A minibinder against UDP-glucose 4-epimerase

The binder covers a surface of loops and adjoining helices on a UDP-glucose 4-epimerase from the Terrabacteria group. This surface combines a glycine-rich stretch of backbone with prolines, aromatic rings and scattered charges.

Target sequence: MAQDVSSARAVLLTGAAGRIGGNFFEHAKERYRFRLAHRDAAKLAAAAGEEHEAISLDVADPDACRAACDGIDTVVHLAADPSPEADFYGSLLDNNIKGTYNVFRAAADAGCRRIVYASSVHAVFAYPLDVQAKTDSPVRPANMYGVSKCFGEALAACFANDGLSSIAVRIGAYEAPWVHENPTAEAMAMYVSHRDLNQLLTRCVDADDVPFAIVHGVSDNRFKRLDLTSTRELLGYAPEDDGFALFGAGLRD

Starting binder, 86 residues: SKIIEKFKKNLKELKKKQDKTGDFEALDEEVFEIVKQFVKDVKESGDPNVKELVKEAVKLMQEYAYEYYDDGQDLYQAIQYVRRNL

Computed backbone of the complex, before any changes:
């Protein structure tokens, strides 16, 4: 039965109270059995309902991360301080550096099959705007948030050697009111819609025989900041939206 | 300033609302409206200290966004909206 989640993959979703995490949960809640994580589980209680689980998790706490991964098939790790101007000692060190390591370490120790890690276009943000980054381009972050995401990509590569399948997703400009109100060519080239990112994340969770990969999370924008060639080949990723068609009313061929 | 206090109050009220609901996507439109109102208030005030007002607002936006664990591109674009319009 397509609705029987009792045999479904158990997925730990960190960042579950965020826009990406919440939308992915709503998309996939009949496909996986979720353990939804946030610093305060009460924020997740309505979403989890009776069919899923909500837990409190501070990723800077390694023992809490270890407990959170118990019985989990796949970790989808979205939790981070998203601020491009965040203070390194004030939040990035604990949340993006220690927290990311703690989650990878816990997933490996618990015997999880896979971790899907939310990297960012900020891992390659310093390339000129007319350069399309490839998944194997050297990283070029422009801020410490981007540096923290490069660290997570390196963790994915490292832990893949220890049998934890690791896929890092460089997420573009996730659909938000800002793109709709002030579309720029930069934003449209990095655009990723709700449905396209949900498809990509689902393909990352379910993929067979991927020890390690970096993949690109943009829609099928007619000009793309991030190349999709290897991501299409590896995962069968088939994005349906084009940011230039959606928001580029003044832009004609 | 009164503009910053209003902005901070609006962000705090939205945080309380988000703590009570499970619909975080719908509440992002409210964040956008709060940020747009801040920009409007600064423009209408004629306040000579625009740079300091922007600096304080960006700090508040970053403190607020921490609660959501969102990807950094969304917050980056919100900050750029403020800077491009002020």

Nothing here is measured in an assay: all structures and effects on binding are computed predictions.

At the start, the binder's second helix lies against target R19, P177 and W178. Its loop from Y66 to D71 runs along the glycine-rich stretch around target G18, and its fourth helix meets target P84, H122 and W178. Each trial alters the running best, initially this design.

The first trial combines E67→D and D70→N, and of the two designs the predicted better binder is the variant, by far. Binder position 67 trades a salt bridge with target K43 for glancing contacts. Where D70 hydrogen-bonds to the backbone of target R19, N70 reaches that of G15, R19, I20 and G21. An amide both donates and accepts hydrogen bonds, which may suit this stretch, but neither change can be credited alone. Both are carried forward.

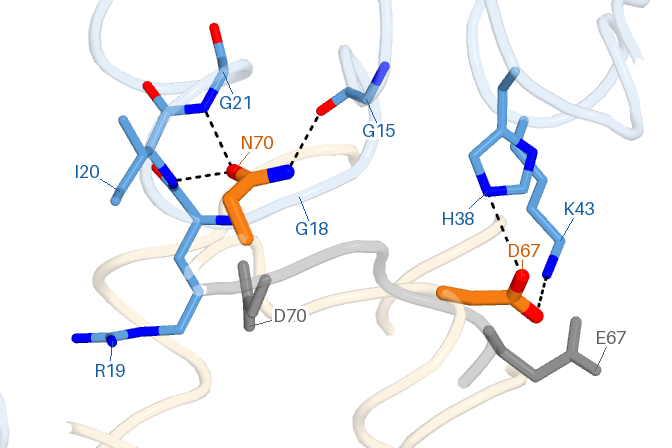
E67→D and D70→N, with old side chains gray, new ones orange, and target residues including G15, R19, I20, G21 and K43 blue. Only one of the repeated predictions is pictured each time, with dashes for its possible hydrogen bonds; the discussion ignores those that don't recur across predictions.

G72→N, at the start of the fourth helix, sharply lowers predicted affinity. The backbone hydrogen bond to target Y145 survives, and the asparagine adds bonds to target H122 and the backbone of P82. These gains do not explain the result, although neighbouring binder Q73 loses contact with target V121, which suggests crowding.

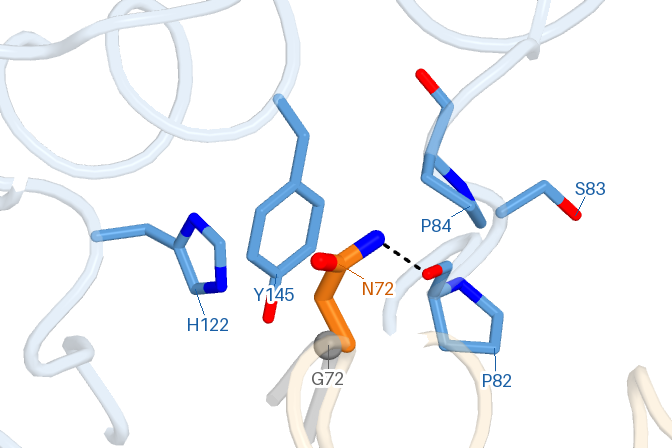
G72→N beside target P82, P84, H122 and Y145.

In the D67→L variant, modelled recognition of the target is far poorer than in the running best. The aspartate only grazes the target, and leucine finds no lasting contact. Binder Y66 also leaves target D81 and N95, and binder Y68 loses its backbone bond to target R19, so position 67 probably helps shape the loop.

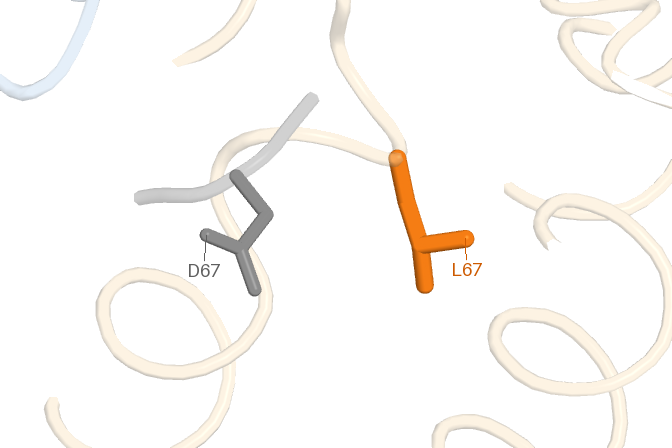
D67→L, with the old binder laid onto the new pose and no target residue near enough to draw.

With R83→L, in the fourth helix, predicted binding gets much worse. The arginine forms a salt bridge with target E85, which leucine cannot supply. Losing that charge pair is a plausible cause, but the variant cannot be placed reliably on the target.

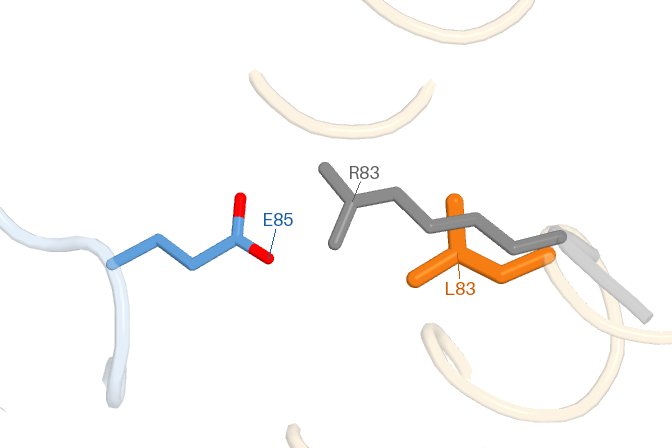
R83→L near target E85, with the variant laid onto the earlier design's pose.

The loop variant D71→L shows a large loss in computed affinity. The aspartate rests against target I171, whereas the leucine variant has no dependable bound arrangement. The site may need a small polar group, though that contact alone does not show why.

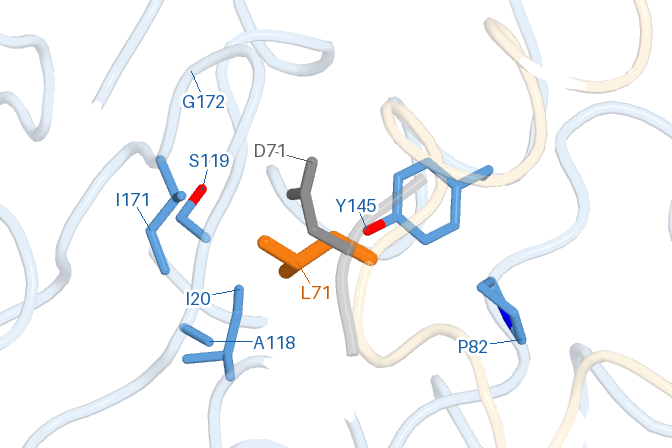
D71→L among target residues including I20, Y145 and I171.

Swap in N70→Y and the design is expected to be a weaker binder. Tyrosine only brushes target R19 and P82, and the asparagine's hydrogen bonds to the target backbone disappear. The ring is probably too bulky to approach the glycine-rich stretch as the amide does.

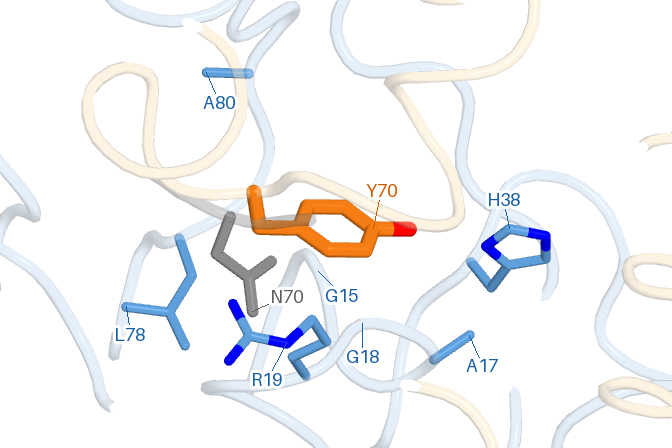
N70→Y with target residues including G15, G18, R19 and H38.

Between the running best and the Q73→E variant, the prediction favors the running best. Both side chains hydrogen-bond from the fourth helix to target H122 and touch A173 and M190, but glutamate loses target V121 and G172. As the two are similar in shape, the likely cost is placing a charge in partly nonpolar surroundings.

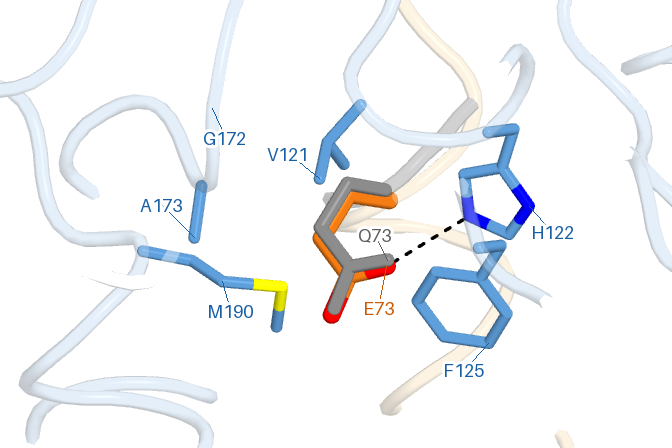
Q73→E amid target V121, H122, G172, A173 and M190.

Together, F24→E and Y68→Q greatly lower predicted affinity. In the running best, F24 on the second helix lies against target A17 and G22, while Y68 bonds backbone to backbone with target R19. The variant yields no trustworthy complex. Removing the rings may cost packing or loop support, but the trial cannot separate the two changes.

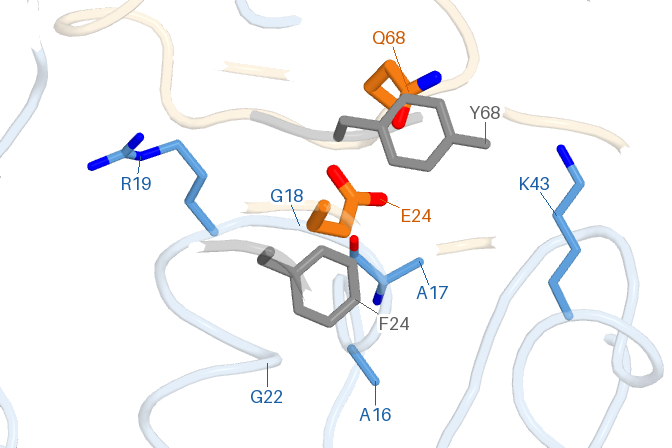
F24→E and Y68→Q near target A17, G18, R19 and G22.

In the variant with Y66→F and D74→L, computed recognition is poorer than in the running best. F66 keeps the packing against target R39, D81 and N95 but, lacking a hydroxyl, loses the hydrogen bond to N95. L74 exchanges a salt bridge with target R19 and a bond to the backbone of Y174 for packing against R19, A176 and W178. Lost hydrogen bonding at either position could be responsible.

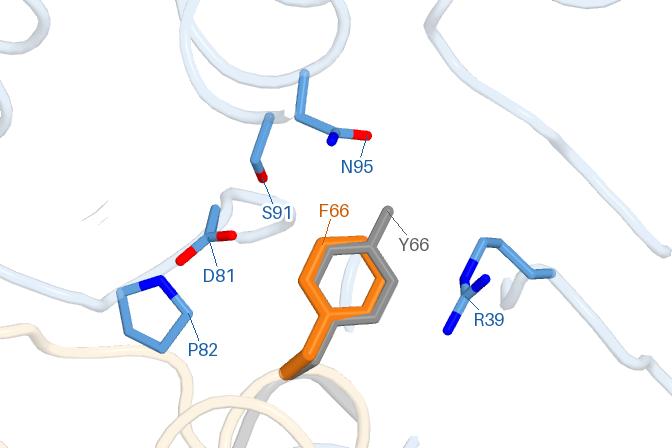
Y66→F beside target R39, D81 and N95.

As for D74→S, predicted binding gets better. Serine gives up the salt bridge to target R19, keeps the bond to the backbone of Y174, and bonds through its own backbone to W178. Binder D71 now pairs with target R19 and also bonds to the Y174 backbone. A small neutral polar group seems to preserve hydrogen bonding while letting the neighbouring acid take over the arginine. The change is kept.

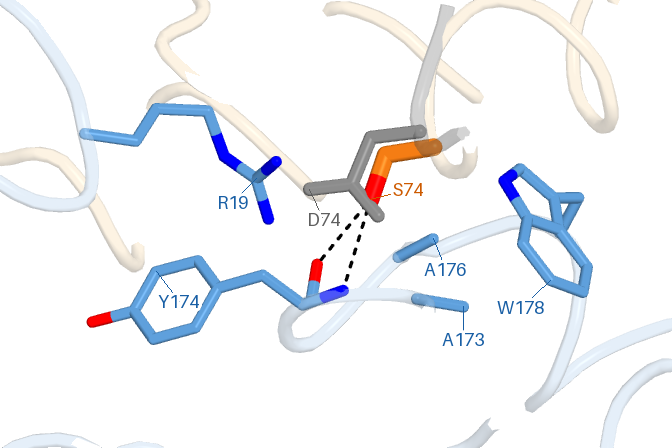
D74→S with target R19, Y174 and W178.

Tried again with S74 present, D71→L gives a large loss in modelled affinity. The aspartate it replaces now holds target R19, I20 and Y174, and leucine can reproduce neither its salt bridge nor its hydrogen bond. The variant's placement is again uncertain, and the two trials together suggest a need for a compact polar side chain.

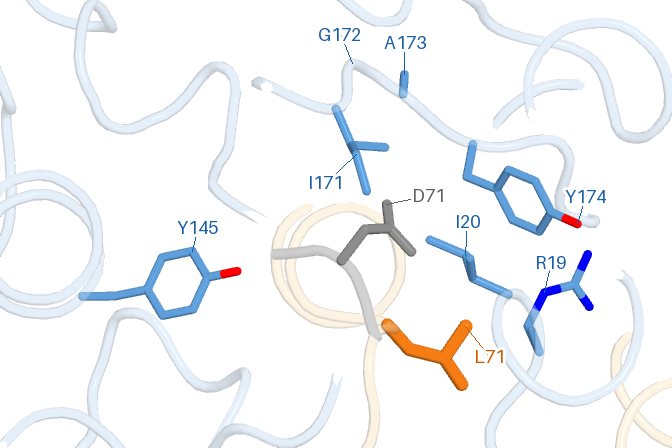
D71→L among target residues including R19, I20 and Y174.

Put Y69→M into the loop and the binder ends up weaker in the prediction. Tyrosine lies against target R19 and P82, while methionine only skims them and G18. A flat, rigid ring presumably covers arginine and proline better than a flexible chain does.

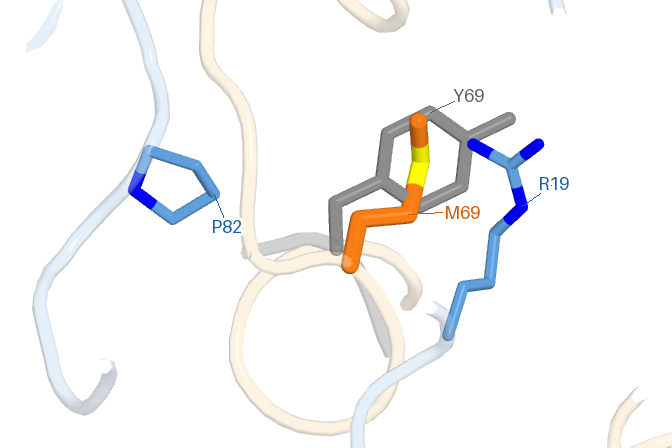
Y69→M beside target R19 and P82.

Of the running best and the A78→L variant, the variant is the better predicted binder. Both side chains reach from the fourth helix to target W178, but leucine probably covers more of the indole. Binder I79 also gains contact with target P84, and binder Q62 trades a hydrogen bond to target S83 for one to the backbone of E85. This change joins the running best.

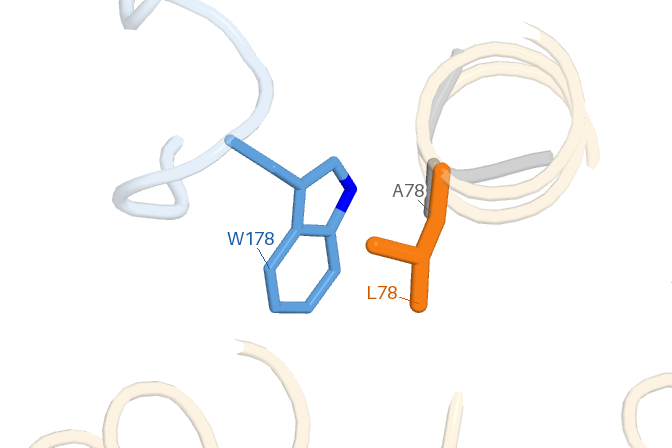
A78→L against target W178.

At the same binder position, L78→F steeply lowers expected affinity. Leucine sits against target W178, but the phenylalanine variant has no reliably modelled position on the target. Since alanine and leucine are both accommodated, the larger, stiffer ring probably exceeds the available space.

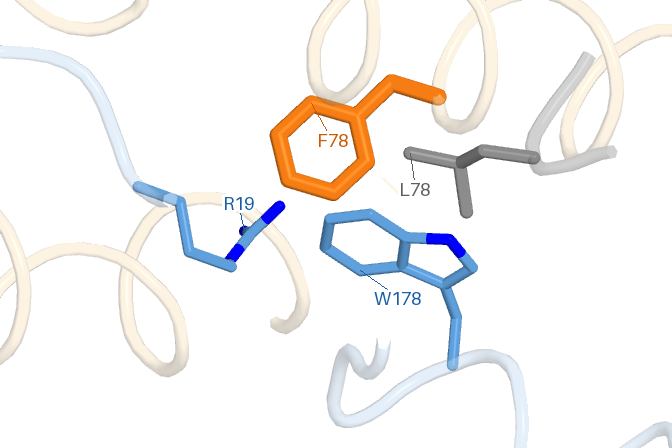
L78→F near target R19 and W178.

In the F32→I variant, predicted recognition falls below that of the running best. Isoleucine still touches target P177 and W178 but no longer reaches E181, and binder D28 and V31 lose contact with W178. A new salt bridge from binder K36 to target E181 does not make up the difference, suggesting that the ring helps seat the second helix.

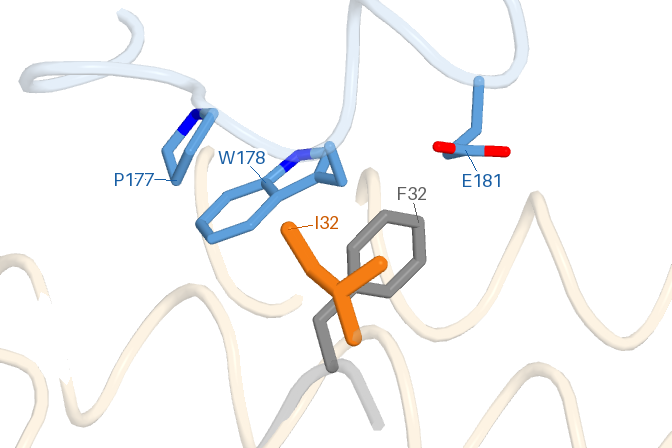
F32→I beside target P177, W178 and E181.

The best design overall carries E67→D, D70→N, D74→S and A78→L. It is predicted to bind far better than the start, and its interface is modelled with confidence.

Final sequence: SKIIEKFKKNLKELKKKQDKTGDFEALDEEVFEIVKQFVKDVKESGDPNVKELVKEAVKLMQEYAYDYYNDGQSLYQLIQYVRRNL

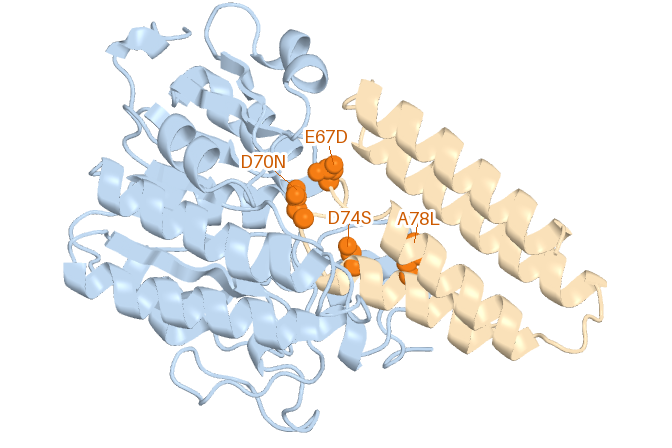
The whole final complex, with the target pale blue, the binder pale orange, and side chains that differ from the start as orange spheres.

The predictions favor a binder that brings compact polar side chains to the target's glycine-rich stretch and its surroundings: aspartate at 67, asparagine at 70 for the target backbone, and aspartate at 71 with serine at 74 around target R19. Between them they favor glycine at 72 and neutral glutamine at 73, which meets target H122.

Around this polar centre, they favor fitted packing, with binder F32 and L78 on target W178 and binder Y69 on target P82, along with a positive charge at 83 facing target E85. Binder F24, Y66 and Y68 appear worth keeping, though they are tested only in paired changes. The substitutions to avoid are leucine at 67, 71 or 83, added bulk at 70 or 72, a negative charge at 73, loss of the ring at 32 or 69, and a side chain as large as phenylalanine at 78.